# Side-chain replacements in a minibinder against a flavodoxin-like protein

The target is a bacterial flavodoxin-like domain-containing protein.

Target sequence: MKILTVYYSLDGNTQLIAEQIKSAVNGDILRLKPVHDNNKKGLFKLLSGGRQIFKNEKPELEPFDINPAEYDLIFIGTPVWAGSFAPALNTFLAENSIQNKNIALFCCSRGGKGKVFIKLHDILRDNNIIGETEFLSPVKSDPKEVNAKVSSWVDEIIEKLD

Starting binder sequence: SQEEEDMRAFDAFVEEFLKAFFELFGKKVREEGLPPEEIDEEFDDFAHRMYNRYMERFYDEIEERHRQ

Computed backbone of the complex, before any changes:
Amino acid sequence: MKILTVYYSLDGNTQLIAEQIKSAVNGDILRLKPVHDNNKKGLFKLLSGGRQIFKNEKPELEPFDINPAEYDLIFIGTPVWAGSFAPALNTFLAENSIQNKNIALFCCSRGGKGKVFIKLHDILRDNNIIGETEFLSPVKSDPKEVNAKVSSWVDEIIEKLD
Amino acid sequence: SQEEEDMRAFDAFVEEFLKAFFELFGKKVREEGLPPEEIDEEFDDFAHRMYNRYMERFYDEIEERHRQ
Repeated sequence: MKILTVYYSLDGNTQLIAEQIKSAVNGDILRLKPVHDNNKKGLFKLLSGGRQIFKNEKPELEPFDINPAEYDLIFIGTPVWAGSFAPALNTFLAENSIQNKNIALFCCSRGGKGKVFIKLHDILRDNNIIGETEFLSPVKSDPKEVNAKVSSWVDEIIEKLD
Repeated sequence: SQEEEDMRAFDAFVEEFLKAFFELFGKKVREEGLPPEEIDEEFDDFAHRMYNRYMERFYDEIEERHRQ
């Protein structure tokens, strides 16, 4: 079974989780990198990100060699920005037709998932979405608790495929 | 155009959010007595949590207006 973890991360929270999933399943990993990422700080970063999301922007991504169609299970991870998933995923999902795949979703937030999973379920409806989970500020959390939650969730996802 | 009206509504929403945010955060600092070393991190956390909730409501308002 070929497994891919695809994610976007700006502040390292989603990256931390994605890397732990990759290690737990011994799979491949793809970090989505916008050519022009959000370089604003503080409150301006929030407002700029929210504007991008409200406009449904599809930022240009740096090229990658990984083809998602070659995988059987795809983990998709995103921070929660303005109650939604990050704009880099708009581009990825529009440019890569993902159908009839097993999908597992995760997000990282400071105060909740918002509409992230509702929106992703709608876009990925032609797939088998087997599970979803959220992580609250994992970089600032107890590393043992974060790792235990990742391991337990990964085991749950893999068991559903058997 | 609908896009121009939506962007004017978004800009007005941002102004309303910023006004409310600074008023509420200032009140929080005074009433809770936040130590100076915690203010920057709490500012960032409060802004993120509040903006996410405000954006969710804003999306719902825009969708409702489009249905009318």

All structures and binding effects described here are predicted by computation, and none has been measured.

## Round 1: D60Q

What happens when D60Q puts a neutral amide in place of an acid near the end of the binder's second helix?

Prediction: The replacement is computed to be unfavorable, so the starting design remains the current lead. Binder D60 forms a salt bridge with target K115, which glutamine has no charge to maintain. That loss is a plausible cause, but the variant cannot be placed reliably on the target, so its contacts are unknown.

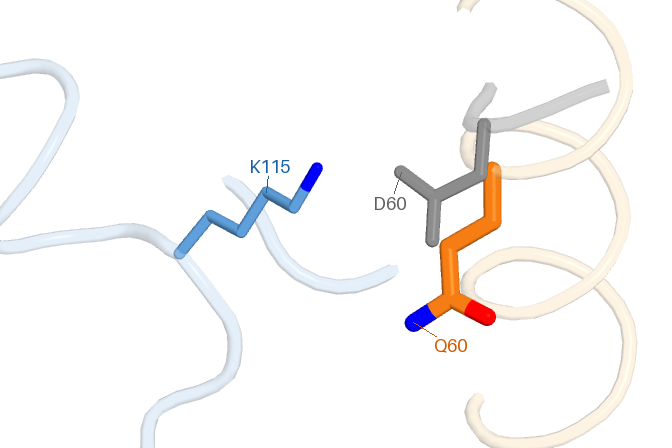
D60Q beside target K115, with the old side chain in gray, the new one in orange and the target in blue. Dashes in these pictures mark polar contacts in a single prediction; the discussion ignores those that don't recur across predictions.

## Round 2: E41K

How does the binder respond to E41K, a charge reversal early in the second helix?

Prediction: This variant is inferior by the score and is set aside. Binder E41 makes a salt bridge with target K140, and lysine would bring like charges together. Repulsion is only an inference, since the variant yields no trustworthy model of the complex.

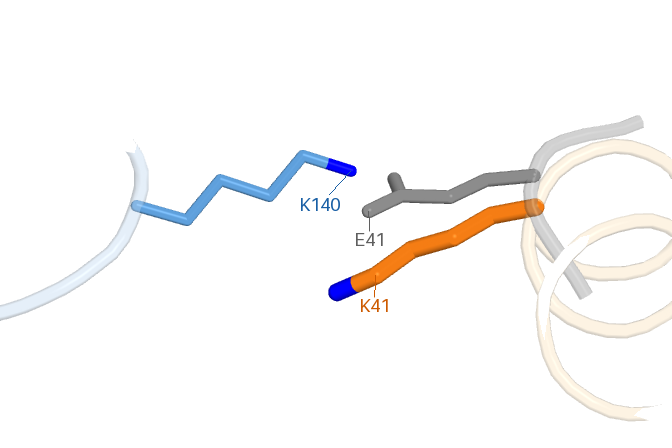
E41K shown with target K140.

## Round 3: N52D

Does it matter if N52D, midway along the second helix, adds a negative charge while preserving the side chain's shape?

Prediction: The score is essentially unchanged, and asparagine stays. Binder N52 hydrogen-bonds to the backbone of target A82. Aspartate keeps that bond and also reaches the backbone of target G83, while binder R49 comes to rest against target R110. Added contacts need not improve predicted binding.

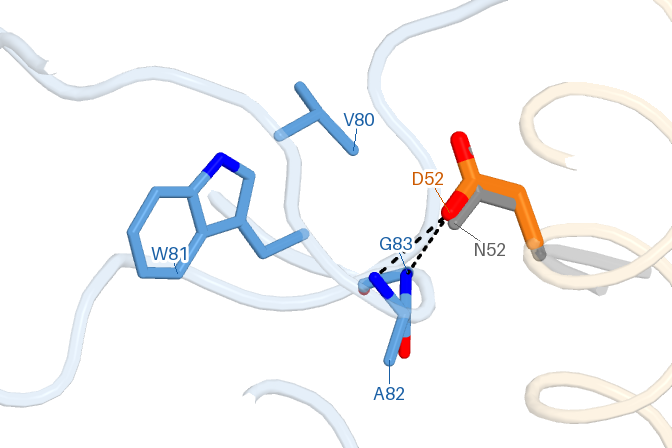
N52D alongside target V80, W81, A82 and G83.

## Round 4: Y59M

What follows when Y59M exchanges an aromatic ring for a flexible, sulfur-containing chain late in the second helix?

Prediction: Y59M is computed to be favorable and enters the current lead. The tyrosine only grazes target I53, F54, A82 and K119. Methionine settles against target F54, and binder M55 gains contact with the same ring. A pliable nonpolar chain probably fits around this aromatic residue more easily than a rigid tyrosine does.

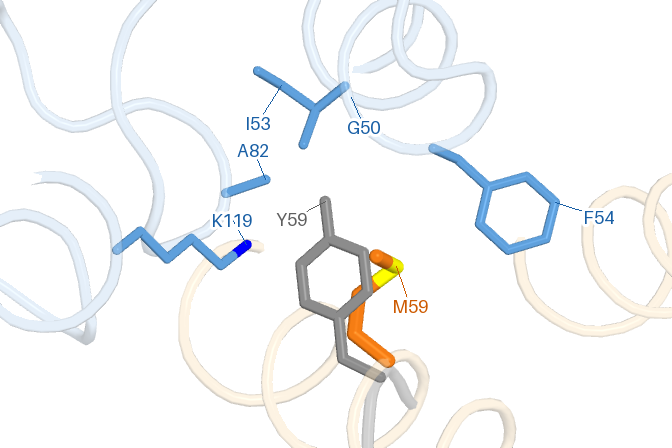
Y59M among target G50, I53, F54, A82 and K119.

## Round 5: A47I

Suppose A47I enlarges a small nonpolar residue in the binder's second helix: which way does the design move?

Prediction: By the score, it is inferior to the current lead, which keeps alanine. Binder A47 lies at the edge of contact with target L43 and L46. Isoleucine packs against both, and binder H48 gains a hydrogen bond to target R110. These gains do not explain the result, though a bulky, branched residue may strain the local fit.

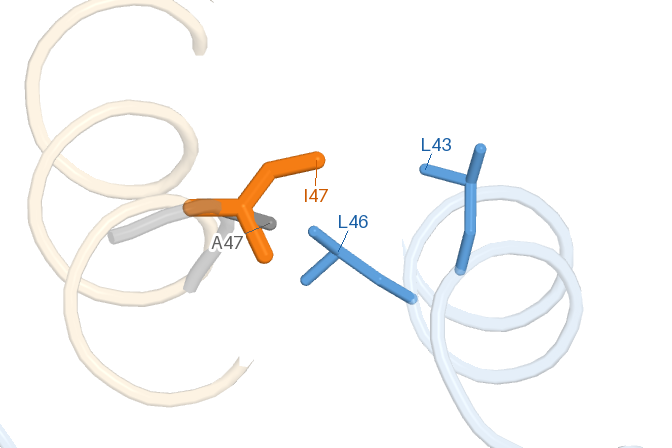
A47I next to target L43 and L46.

## Round 6: H48Q

One position along, what does H48Q do by trading a histidine ring for an amide?

Prediction: The replacement is computed to be neutral and is not retained. Like histidine, glutamine lies against target L46 and R110, and it adds a hydrogen bond to R110. Meanwhile binder D44 loses its salt bridge to that arginine, and binder E56 picks up contact with target K115. The gains and the loss may cancel.

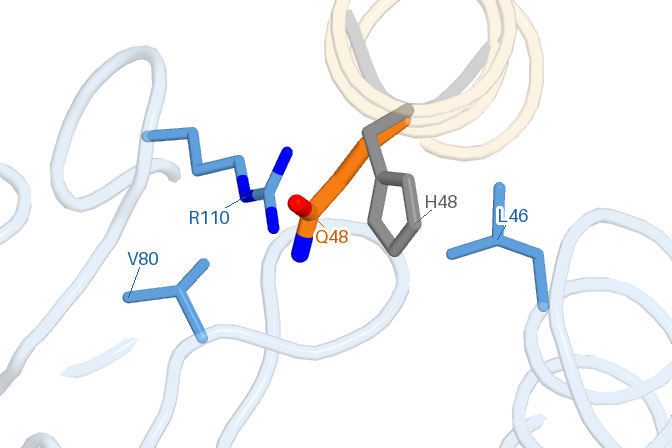
H48Q with target L46, V80 and R110.

## Round 7: D11N

What is the effect of D11N, which removes a negative charge from the binder's first helix?

Prediction: The variant scores about level with the current lead, so D11 remains. The aspartate's salt bridge to target R51 disappears, and asparagine finds no lasting partner on the target. Elsewhere, binder E56 gains contact with target K115. This bridge appears dispensable, perhaps because water competes well for the charged groups.

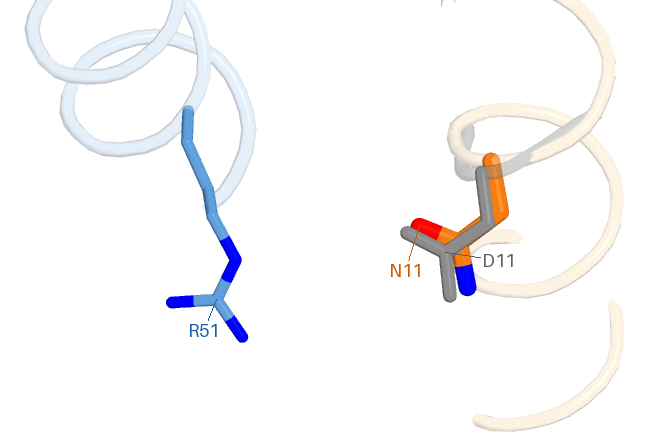
D11N and target R51.

## Round 8: N52D

How does N52D fare now that the binder carries M59?

Prediction: There is little change in the score, and the current lead stands. Asparagine and aspartate each hydrogen-bond to the backbone of target A82, so the added charge leaves this position's contacts as they are.

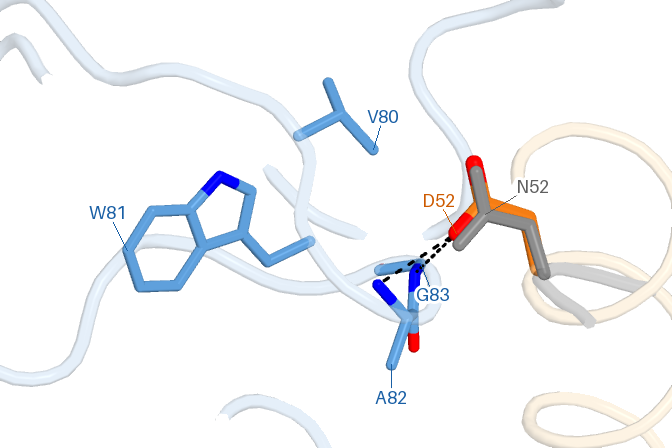
N52D near target V80, W81, A82 and G83.

## Round 9: L18F

What comes of L18F, which swaps a leucine in the first helix for a larger, aromatic side chain?

Prediction: L18F is computed to be strongly unfavorable and is dropped. Binder L18 nestles against target L43 and L47, whereas the phenylalanine variant has no dependable bound arrangement. Both side chains are hydrophobic, so the likely difficulty is shape: a broad, flat ring may not fit where leucine does.

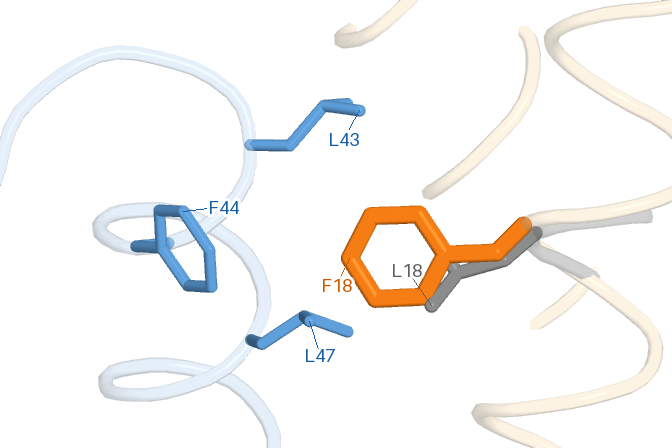
L18F beside target L43, F44 and L47.

## Round 10: E56V

Where does E56V take the design, with a short nonpolar residue replacing an acid in the second helix?

Prediction: The variant is superior by the score, and V56 joins M59 in the current lead. The glutamate only brushes target G114 and K115, while valine packs against target G83 and K115. Binder Y51 and N52 both gain packing against target A82, and N52 adds a hydrogen bond to the backbone of target G83. The compact side chain seems to let this stretch of helix sit more snugly against the target's loops.

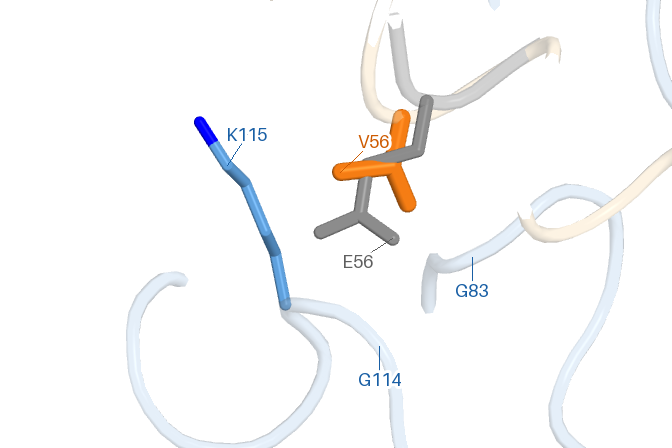
E56V with target G83, G114 and K115.

## Round 11: N52D

With valine now one helical turn away, what does N52D do?

Prediction: Its computed effect is again negligible, and N52 is kept. Either residue packs against target A82 and hydrogen-bonds to the backbone of A82 and G83. With aspartate, binder M55 loses target F54 and binder V56 loses target G83, at no evident cost. Across the backgrounds tried, a small polar group at binder position 52 seems to serve with or without a charge.

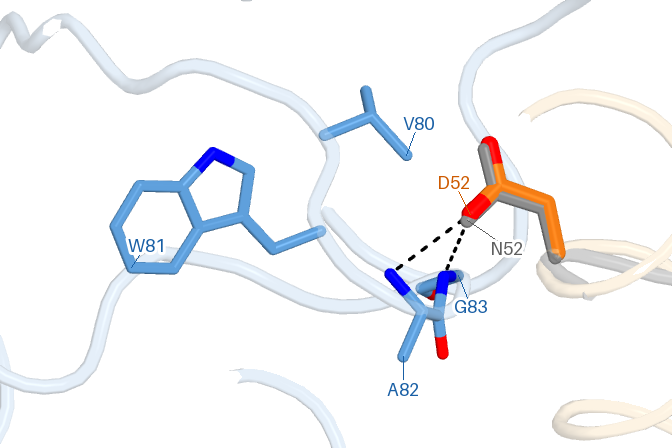
N52D facing target V80, W81, A82 and G83.

## Round 12: F17V

What should we expect when F17V shrinks a hydrophobic residue in the first helix?

Prediction: The design is far inferior by the score, and phenylalanine stays. Binder F17 rests on target L47, but valine makes no sustained contact with the target. Distant contacts also vanish, between binder M7 and target K55 and between binder I62 and target F54. This suggests that the ring helps position the binder's helices as a whole.

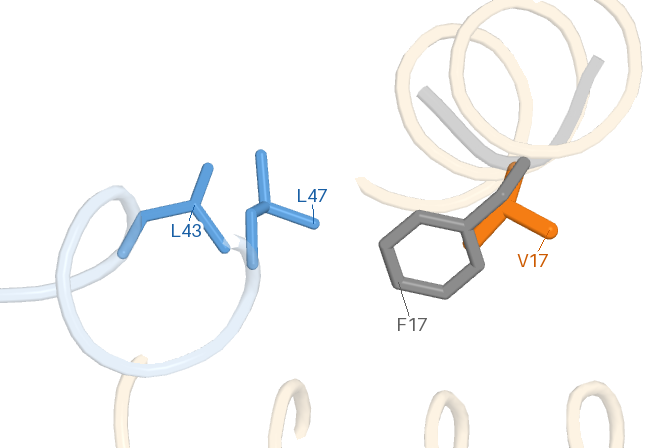
F17V shown with target L43 and L47.

## Round 13: M55L

How does M55L, which puts a branched side chain in place of an unbranched one of similar size, affect the second helix's fit?

Prediction: This replacement is computed to be highly unfavorable, so the current lead keeps methionine. Binder M55 touches target F54 and A82, whereas leucine touches G50 and A82. Binder Y51 and N52 lose their packing against target A82, and binder R49 loses target G111. New contacts from binder V56 to target A82 and from binder M59 to target I53 do not compensate. Leucine's branch may shift how the helix sits against the loops.

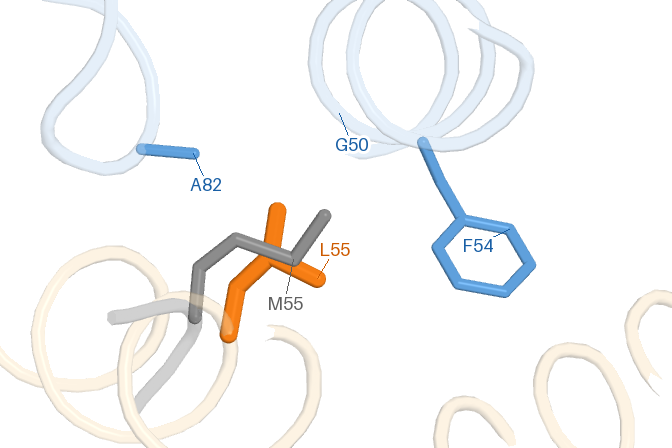
M55L among target G50, F54 and A82.

## Round 14: Q2P

What does Q2P do by placing proline at the very start of the first helix?

Prediction: The score hardly moves, and the replacement is not carried forward. Neither glutamine nor proline holds a contact with the target. Proline disrupts the middle of a helix but is often tolerated in the first turn, which may explain the indifference.

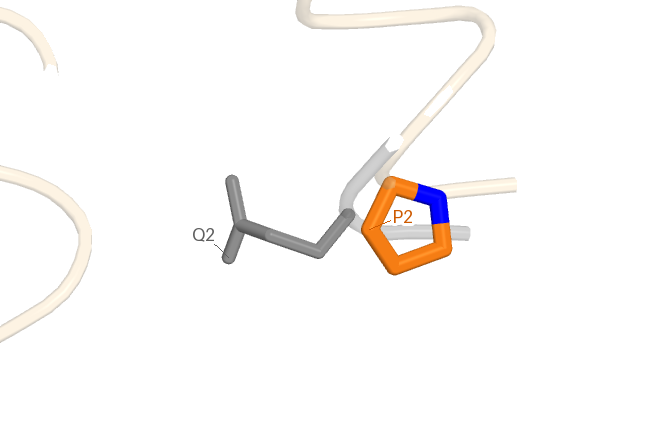
Q2P, with no target residue near enough to be drawn.

## Round 15: Y51L

If Y51L turns an aromatic residue in the middle of the second helix into an aliphatic one, what results?

Prediction: The variant is computed to be on a par with the current lead, which stays as it is. Binder Y51 spans target L46, L47, G50 and A82, while leucine reaches only L46 and A82. Binder V56 gains target G114, but binder D11, L18 and R49 lose their respective contacts with target R51, L43 and G111. The thinner interface does not explain why the score holds.

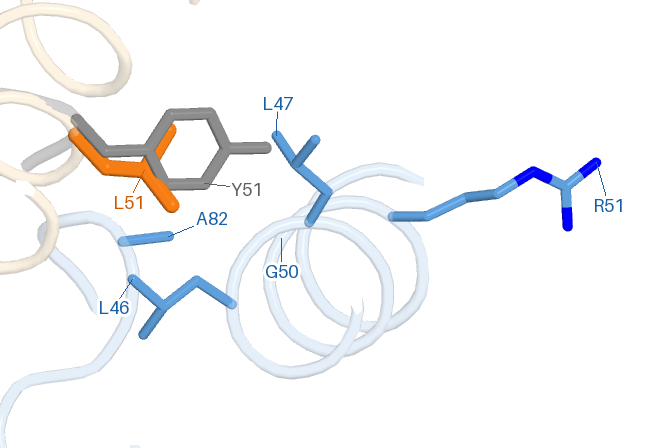
Y51L with target L46, L47, G50, R51 and A82.

## Round 16: F10I

And what results when F10I makes an aromatic-to-aliphatic exchange in the first helix?

Prediction: By the score, F10I is markedly inferior, and it is discarded. Binder F10 lies across target G50, R51 and F54, of which isoleucine retains only F54. Binder M7 and M55 also lose target F54, and binder Y51 loses target A82. Glycine leaves a shallow hollow on a helix surface, and the ring probably covers the one at target G50 in a way isoleucine cannot.

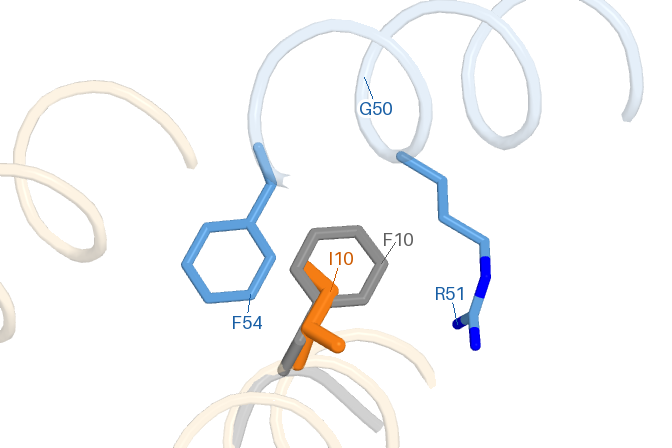
F10I next to target G50, R51 and F54.

## Round 17: L24E

How does the design take L24E, which introduces an acid late in the first helix?

Prediction: No appreciable difference is computed, and leucine remains. Neither residue engages the target steadily. Elsewhere, binder E63 forms a salt bridge with target K115 and binder V56 slips away from target G83. Position 24 probably accepts the charge because it lies outside the interface.

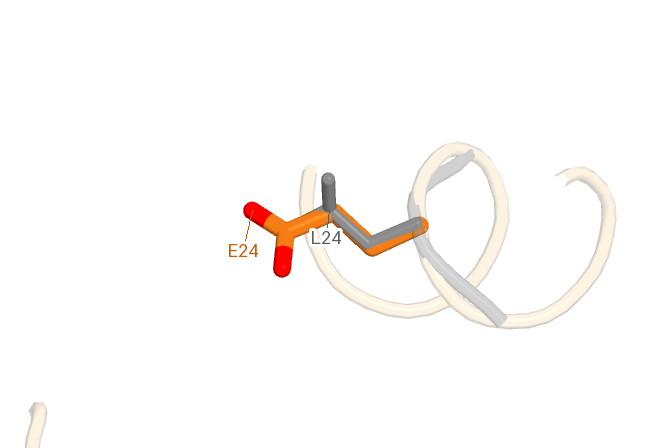
L24E, with no target residue within drawing range.

## Round 18: Y51F

What happens when Y51F removes just the hydroxyl from this second-helix tyrosine?

Prediction: The replacement is computed to be favorable and becomes part of the current lead. Phenylalanine covers target L46, L47, G50 and A82, just as tyrosine does. Binder D11 loses its salt bridge to target R51, and binder L18 and V56 lose target L43 and G83 respectively, so the contacts alone do not explain the gain. A hydroxyl may be costly to bury in this nonpolar patch. On that reading, leucine avoids the cost but gives up the ring's reach, while phenylalanine has both advantages.

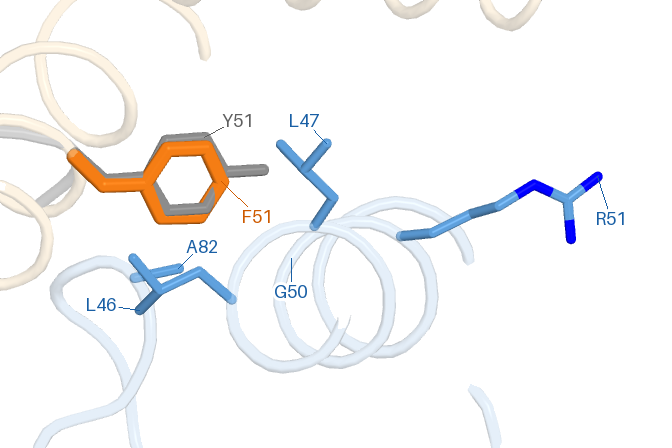
Y51F beside target L46, L47, G50, R51 and A82.

## The final design: Y51F + E56V + Y59M

The best design overall carries Y51F + E56V + Y59M. It is far superior to the starting design by the score, and its interface is predicted with confidence.

Final binder sequence: SQEEEDMRAFDAFVEEFLKAFFELFGKKVREEGLPPEEIDEEFDDFAHRMFNRYMVRFMDEIEERHRQ

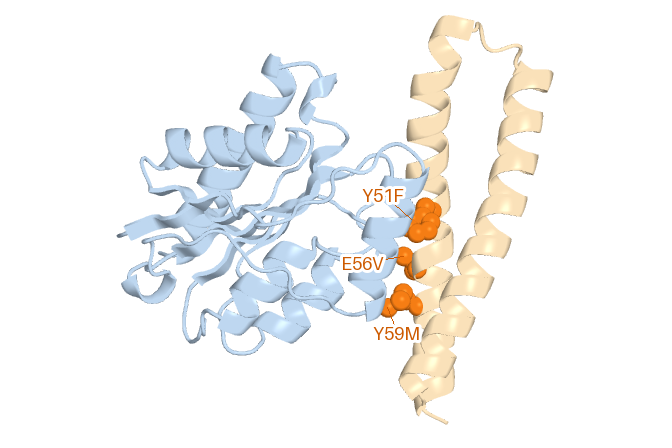
The whole final complex, with the target in pale blue, the binder in pale orange and the side chains of Y51F + E56V + Y59M as orange spheres.

## What this target wants from a binder

The predictions favor a closely fitted nonpolar surface over the target's helical residues L43, L46, L47, G50 and F54. On the binder's first helix, that means phenylalanine at positions 10 and 17 and leucine at 18, although F17 has no steady target contact in the final model and may act as a support. On the second helix, they favor a small residue at 47, a ring without a hydroxyl at 51, and flexible methionines at 55 and 59, which meet target A82 and F54 respectively.

Against the target's loops, the models favor compact, nonpolar valine over glutamate at binder position 56. Either asparagine or aspartate at 52 can hydrogen-bond to the backbone of target A82 and G83. Acids are preferred at binder positions 41 and 60, opposite target K140 and K115, whereas the salt bridge to target R51 appears optional.

The changes predicted to weaken binding are reversing the charge at binder position 41, neutralizing it at 60, shrinking the rings at 10 and 17, adding bulk at 18 or 47, and branching the side chain at 55. In these predictions, a hydrophobic side chain needs a shape that suits its site, and extra contacts alone do not assure a better design.